Student: The target is the PpiC domain of the chaperone SurA from Hahella chejuensis, and the binder is an antibody Fv.

Target sequence: VEQSKVRHILVQQNELRDEIAAKKLIEEIYGKVQAGEDFAELAKAYSDDAVSAAAGGSLDWVNPGDMVPEFDQMMRETPVGAVSKPFQSTFGWHILQVQD

Starting design: VH: EVQLVQSGAEVKKPGASVKVSCKASGYTFTSYRMHWVRQAPGQGLEWIGGIFPSDGYSYYRRKFQGRVTMTADTSTSTVYMELSSLRSEDTAVYYCARRAGNTPGGGNALEYWGQGTLVTVSS VL: DVQVTQSPSSLSASVGDRVTITCRSSQSLEYGFARTTVSWYLHKPGKAPQLLIYDESIRASGVPDRFSGSGSGTDFTLTISSLQPEDFATYYCLQGSFFIRTFGQGTKVEIK

Predicted structure:
Amino acid sequence: VEQSKVRHILVQQNELRDEIAAKKLIEEIYGKVQAGEDFAELAKAYSDDAVSAAAGGSLDWVNPGDMVPEFDQMMRETPVGAVSKPFQSTFGWHILQVQD
Amino acid sequence: EVQLVQSGAEVKKPGASVKVSCKASGYTFTSYRMHWVRQAPGQGLEWIGGIFPSDGYSYYRRKFQGRVTMTADTSTSTVYMELSSLRSEDTAVYYCARRAGNTPGGGNALEYWGQGTLVTVSS
Amino acid sequence: DVQVTQSPSSLSASVGDRVTITCRSSQSLEYGFARTTVSWYLHKPGKAPQLLIYDESIRASGVPDRFSGSGSGTDFTLTISSLQPEDFATYYCLQGSFFIRTFGQGTKVEIK
């Protein structure tokens, strides 16, 4: 069974930030990562997943099937070392990086 | 073979601190989160918190926030839990437990357990 | 915090009986990106807890077929189809939500 070491940034959809605004924000964050800004610091600053945000977005080692389907699929499809393009779950928009 | 071996029993006075160790072997220490669970006499199991051994990030049940500190030493493959400002109700057997990592969908389960460490807090 | 309640708190049974224990959480909320799952443990005095069932229904390695788990949402069940002498113990469910773990209060299964 293959584990993946993963970090992510979540931008939630809520009463103050609809789906369009959440998508726009995660795309801006993705652009910052692609421009060389530090993923961990961006997670601390922007991620709505408060627990992992404090850890620079880290979810540590994750088993297949631990995540909701959309997240799990993107995790499997993202090459080691790479940052995914923005993707949506029922809770908002994410980017993830498979670290190992 | 996965093994978690804990430090020996402790007797402490109220107000003191205790630090329990959990030495891991038989697997890649930094690849699996470690958790701490306790059981007070006559009570059920109670989760205290967890730690990412790879970078030392730890997170705790709110009840313990401010009194517990978990650390990891990768050179010795050992996790520590320190509980401060001890009270009589902290008397319990403390277990370290490693999450399941080799089974699809098992990441929330606690598969391997240490033998337990009795901590007695008495005046 | 999520509360997890087991039912019953204790029961008396004979060898060969079918035993059913339920686990109910106080809230049925998904926590964003990760699945919330239930696992079941057997615990005897003086020994470490033993994982029986994970991901609601999957038996851990070496666990006999008489143990089965089921359920979804907020309600989960552990069933022992034919109780054996070694099964007299306290059983716990554990609700896991990626970071956070919450045990039920336990169900003591006693002889007779």

How does this design sit?

Tutor: All structures and binding effects here are computed predictions, not laboratory measurements. Numbering runs sequentially along each chain, without an antibody scheme.

Light-chain Phe33 nestles among target His8, Asp49, Leu59, Met67 and Phe71, with a backbone hydrogen bond to target Val68. Light-chain Phe98 and Phe99 cover neighbouring, largely nonpolar surface, including target Val51, Leu59 and Val62. Heavy-chain Phe52 lies along target Ser58 to Asp60, while heavy-chain Arg99 hydrogen-bonds to target Gln3, Asn63 and the Trp61 backbone.

Student: What does heavy-chain S54T/G101S do?

Tutor: It is predicted to be damaging, so the start remains the running best. Heavy-chain Ser54 hydrogen-bonds to target Asp60, and heavy-chain Gly101 grazes target Gln3 and Asn63. Both swaps add bulk, but the variant has no reliable placement to show which matters.

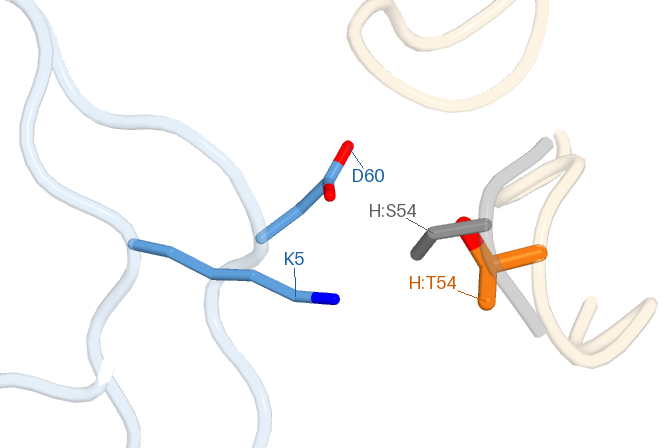
Heavy-chain S54T, with the old side chain gray, the new one orange, and target Lys5 and Asp60 blue. Dashes in these pictures mark polar contacts in a single prediction; the text counts only contacts that most of the models share.

Student: And heavy-chain D55E/G107T with light-chain A34V?

Tutor: This is expected to hurt. Originally, the heavy-chain Gly107 backbone bonds to target Asp66, and the other two positions make only glancing contact. Larger side chains might crowd these loops, though their new contacts are uncertain.

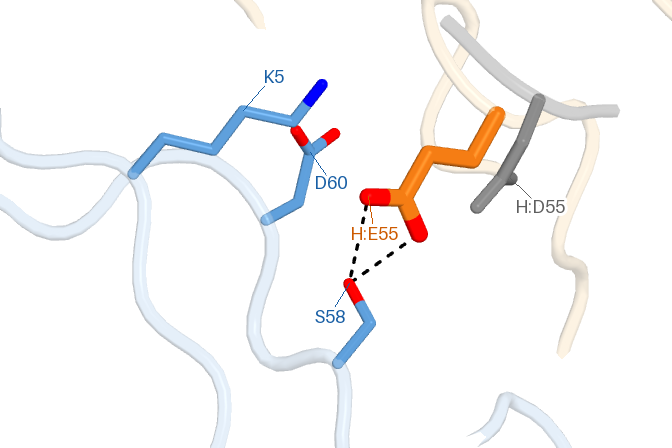
Heavy-chain D55E beside target Lys5, Ser58 and Asp60.

Student: What about heavy-chain G101H with light-chain E30R?

Tutor: The pair is predicted to be severely damaging. Light-chain Glu30, which rests against target Phe91, has its charge reversed, and heavy-chain Gly101 acquires a ring near target Asn63. No dependable pose emerges, and either could be responsible.

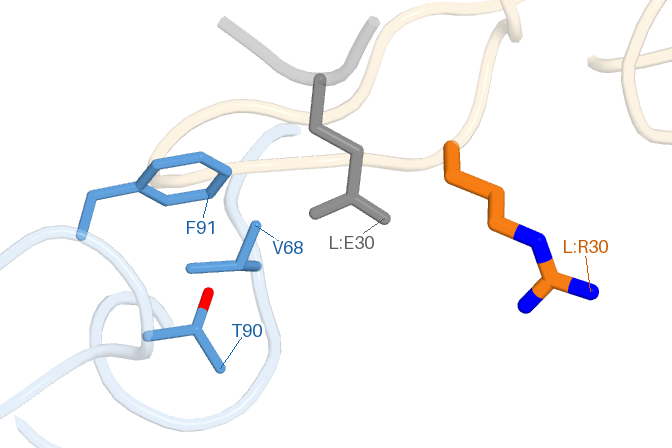
Light-chain E30R, overlaid on the earlier pose, with target Val68, Thr90 and Phe91.

Student: How does light-chain F33L fare?

Tutor: This single swap is expected to hurt greatly. The CDR-L1 phenylalanine touches five target side chains, and with leucine the antibody cannot be placed confidently. Leucine is also hydrophobic, so the pocket probably needs the size and flat face of an aromatic ring.

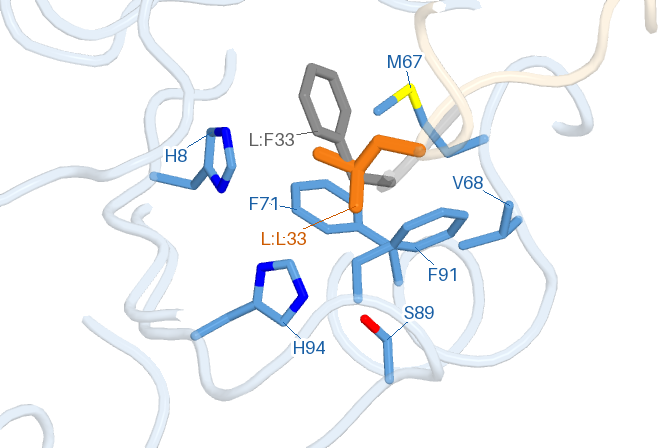
Light-chain F33L among target His8, Met67, Phe71 and His94.

Student: What of heavy-chain S31R with light-chain F33Y/A34I?

Tutor: It is predicted to be tolerated, about level with the running best, and is not carried forward. Light-chain Tyr33 keeps the pocket contacts and adds hydrogen bonds to target His8 and Asp49, while light-chain Ile34 stays as peripheral as the alanine. Heavy-chain Arg31 bonds to target Gln3 and lies against target Trp61, both of which serine only skims.

Meanwhile, heavy-chain Arg99 trades its bonds to target Gln3 and Asn63 for a salt bridge with target Asp66. Gains and losses may cancel.

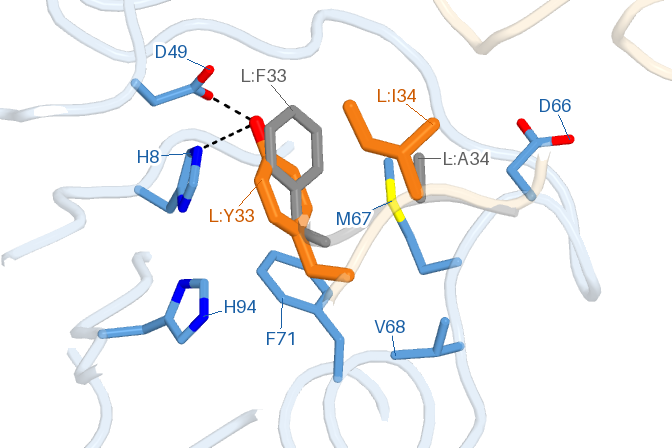
Light-chain F33Y/A34I with target His8, Asp49, Asp66 and Met67.

Student: And heavy-chain R33D/R99T?

Tutor: That is predicted to be very damaging. It removes the heavy-chain Arg99 side chain, which reaches three target residues, and puts a negative charge at heavy-chain position 33, near target Asp60. Lost bonds and repulsion are plausible causes, but there is no trustworthy pose to check.

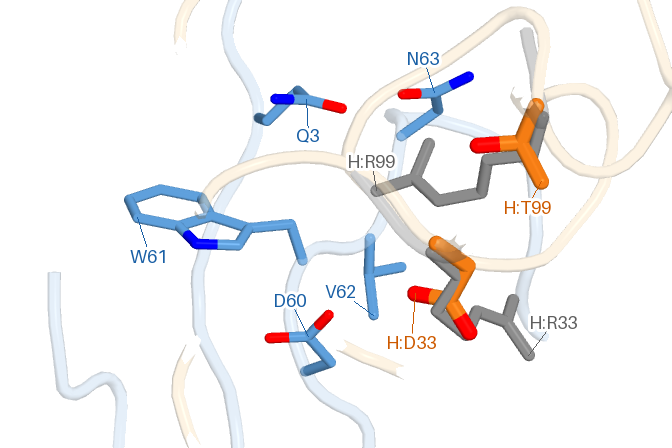
Heavy-chain R33D/R99T, overlaid on the earlier pose, with target Gln3, Asp60, Trp61 and Asn63.

Student: What happens with heavy-chain P104L and light-chain F98Y?

Tutor: They are expected to hurt. Heavy-chain Pro104 hardly meets target Pro64, whereas light-chain Phe98 presses against target Leu59, Val62 and Met67. A hydroxyl may suit that greasy patch poorly, or losing proline may loosen CDR-H3; the variant's placement is too uncertain to tell.

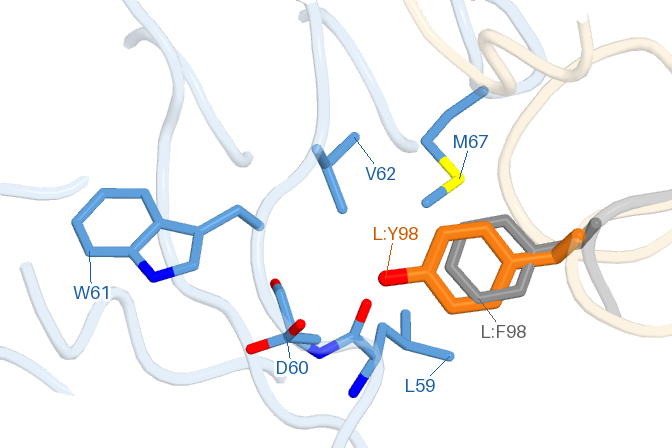
Light-chain F98Y, overlaid on the earlier pose, with target Leu59, Val62 and Met67.

Student: How about heavy-chain S31I/A100Q with light-chain E30F?

Tutor: Together they are predicted to be highly damaging. Two small heavy-chain residues at the fringe of the interface grow, and light-chain Glu30 loses its charge beside target Phe91. Without a credible pose, contacts cannot explain the drop.

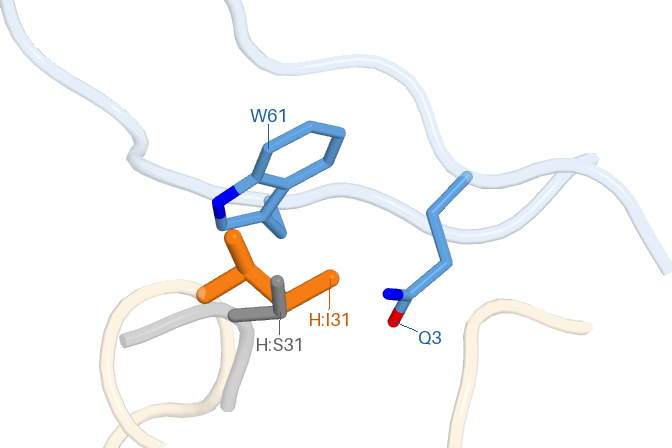
Heavy-chain S31I, overlaid on the earlier pose, with target Gln3 and Trp61.

Student: And heavy-chain S31L/A100L/G101N?

Tutor: This variant is expected to hurt. The original residues lightly brush target Gln3, Trp61 and Asn63. Room in CDR-H3 may be limited, although where the larger replacements sit is unresolved.

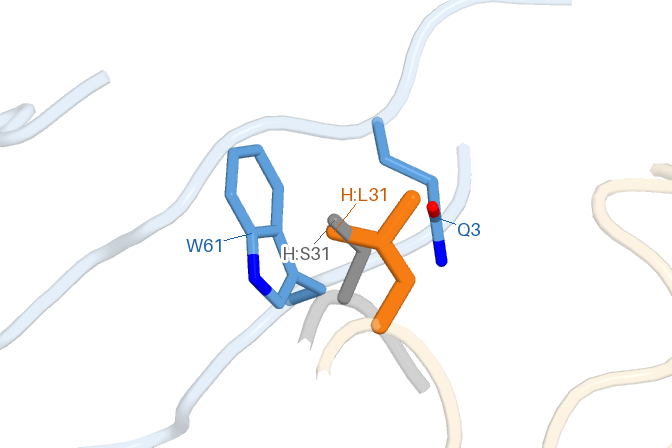
Heavy-chain S31L beside target Gln3 and Trp61.

Student: What does heavy-chain Y32N/G107R do?

Tutor: It is expected to hurt badly. The first swap removes a ring resting on target Gln3; the second adds a long side chain where the binder's backbone meets target Asp66. Arginine might not fit despite its complementary charge, but the pose is unreliable and neither swap is isolated.

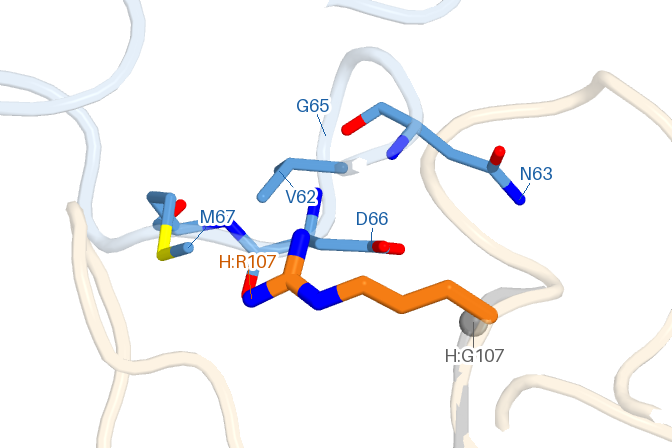
Heavy-chain G107R, overlaid on the earlier pose, with target Asn63, Asp66 and Met67.

Student: What about heavy-chain Y57M with light-chain F99M?

Tutor: These swaps are predicted to be damaging. Heavy-chain Tyr57 covers target Ala54 and Ala55 and bonds to the target Val51 backbone; light-chain Phe99 covers target Val51, Ser52 and Leu59. No clear placement remains, perhaps because flexible methionines replace broad, rigid rings.

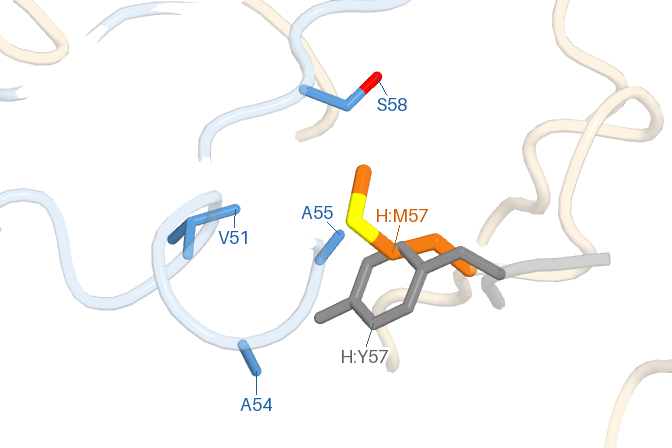
Heavy-chain Y57M beside target Val51, Ala54 and Ala55.

Student: And heavy-chain F52M?

Tutor: It is predicted to be advantageous and becomes the running best. Of the phenylalanine's contacts with target Ser58, Leu59 and Asp60, methionine keeps only the last, and heavy-chain Arg99 loses its bond to target Asn63. However, heavy-chain Arg33 gains a salt bridge to target Asp60 and hydrogen bonds to the target backbone at Leu59 and Trp61. The slimmer CDR-H2 side chain may let that arginine reach in.

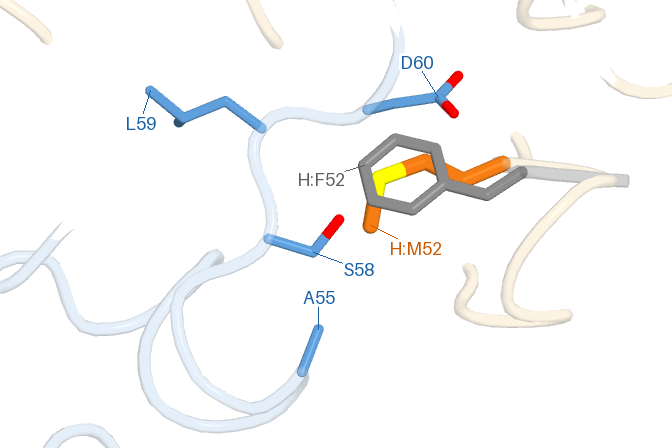
Heavy-chain F52M beside target Ser58, Leu59 and Asp60.

Student: How does heavy-chain S31R/R33K fare on that background?

Tutor: The pair is expected to help, and both swaps are kept. Heavy-chain Arg31 lies against target Trp61, as the serine does, and adds hydrogen bonds to target Gln3. Heavy-chain Lys33 retains both bonds to the target backbone but gives up the salt bridge.

Elsewhere, heavy-chain Asp55 pairs with target Lys5, and heavy-chain Arg99 exchanges its bonds to target Gln3 and Trp61 for a salt bridge with target Asp66. The benefit may lie in this whole rearrangement.

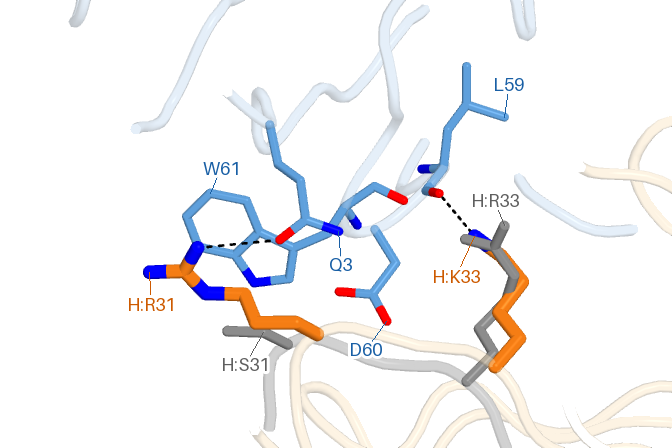
Heavy-chain S31R/R33K with target Gln3, Leu59, Asp60 and Trp61.

Student: What of heavy-chain N102G/G107A with light-chain F33Y?

Tutor: Predicted to be advantageous, this becomes the running best. Light-chain Tyr33 preserves the ring's contacts, adds one with target Met67 and hydrogen-bonds to target Asp49. Heavy-chain Ala107 rests against target Asp66, which the glycine by now only grazes. Heavy-chain Gly102 largely gives up the asparagine's contact with target Val1, and heavy-chain Lys33 loses its bond to target Trp61. The hydroxyl plausibly suits the pocket's polar side, but no single swap can take the credit.

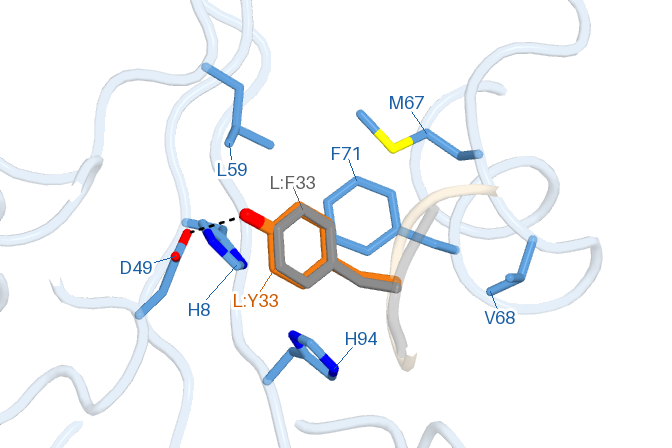
Light-chain F33Y among target His8, Asp49, Leu59, Met67 and Phe71.

Student: And heavy-chain P53T/Y57F?

Tutor: This is expected to help, so both carry forward. Heavy-chain Thr53, like the proline, scarcely reaches target Asp60, and heavy-chain Phe57 covers target Ala54 and Ala55 as tyrosine does. Nearby, heavy-chain Ser54 switches its bond from target Lys5 to Asp60, heavy-chain Met52 meets target Ser58, and heavy-chain Asp55 releases target Lys5 and Ser58. These exchanges do not clearly explain the gain.

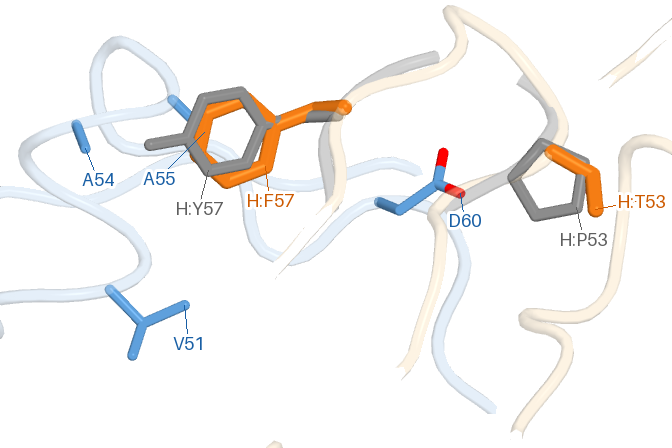
Heavy-chain P53T/Y57F with target Val51, Ala54, Ala55 and Asp60.

Student: What does heavy-chain R31M do?

Tutor: It is predicted to be damaging, so arginine stays. Methionine keeps the backbone bond to target Gln3 and still lies against target Gln3 and Trp61, but the side-chain hydrogen bond disappears. That suggests arginine's polar tip matters as well as its long stem.

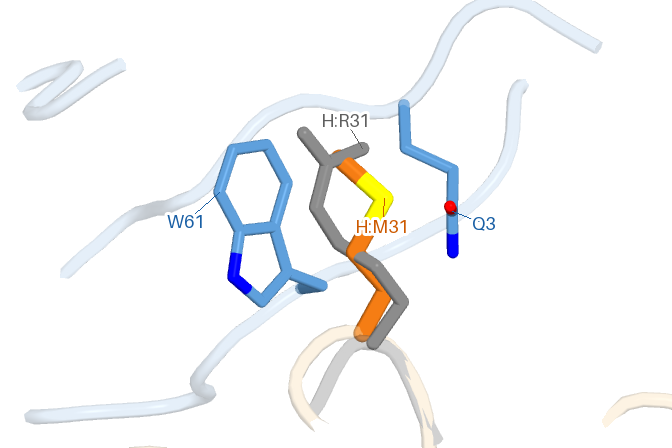
Heavy-chain R31M beside target Gln3 and Trp61.

Student: How about heavy-chain Y32V/R99S?

Tutor: It is expected to hurt severely and is not kept. Heavy-chain Tyr32 only skims the target, but heavy-chain Arg99 lies against target Asn63 and forms a salt bridge with target Asp66. Neither replacement holds a steady contact. Losing the arginine is the likelier cause, though the valine could contribute.

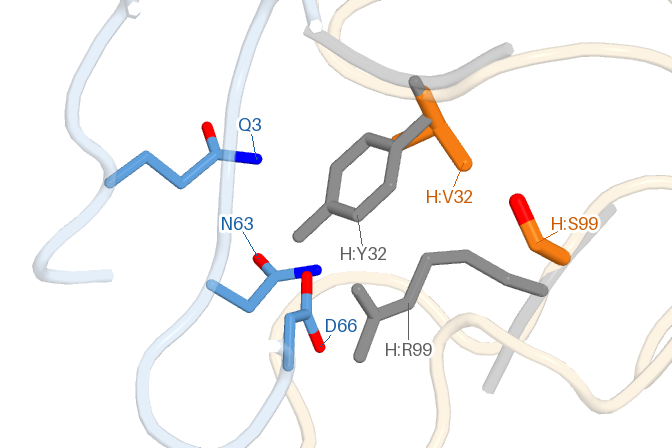
Heavy-chain Y32V/R99S with target Gln3, Asn63 and Asp66.

Student: Which design is best overall?

Tutor: The one carrying heavy-chain S31R/R33K/F52M/P53T/Y57F/N102G/G107A and light-chain F33Y. It is predicted to be far better than the start, with a confidently modelled interface.

Final design: VH: EVQLVQSGAEVKKPGASVKVSCKASGYTFTRYKMHWVRQAPGQGLEWIGGIMTSDGFSYYRRKFQGRVTMTADTSTSTVYMELSSLRSEDTAVYYCARRAGGTPGGANALEYWGQGTLVTVSS VL: DVQVTQSPSSLSASVGDRVTITCRSSQSLEYGYARTTVSWYLHKPGKAPQLLIYDESIRASGVPDRFSGSGSGTDFTLTISSLQPEDFATYYCLQGSFFIRTFGQGTKVEIK

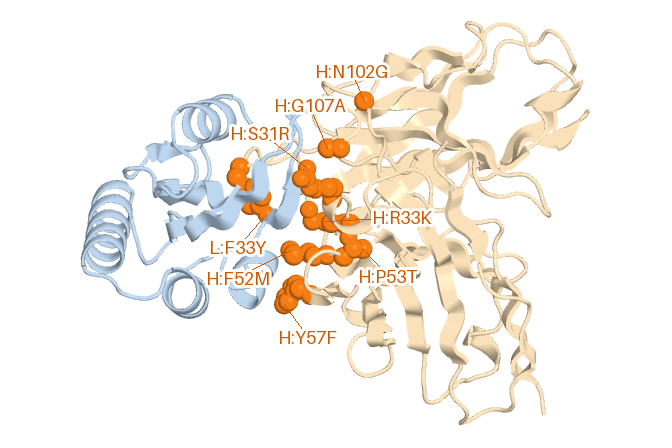
The whole final complex, with the target pale blue, the binder pale orange and side chains that differ from the start as orange spheres.

Student: What does this target want from a binder?

Tutor: The predictions favor aromatic rings on the light chain: tyrosine or phenylalanine at position 33, in the pocket by target His8 and Asp49, and phenylalanines at light-chain positions 98 and 99, around target Leu59.

On the heavy chain, they favor Arg31 for target Gln3 and Trp61, and Arg99 for target Asp66. They also favor lysine or arginine at heavy-chain position 33 to reach the target backbone, flexible methionine at 52, a ring at 57 and a small residue at 107.

Single swaps argue against leucine at light-chain position 33 and methionine at heavy-chain position 31. Less conclusively, combined swaps argue against replacing light-chain Glu30, shortening heavy-chain Arg99, making heavy-chain position 33 acidic, or enlarging heavy-chain Ala100 and Gly101.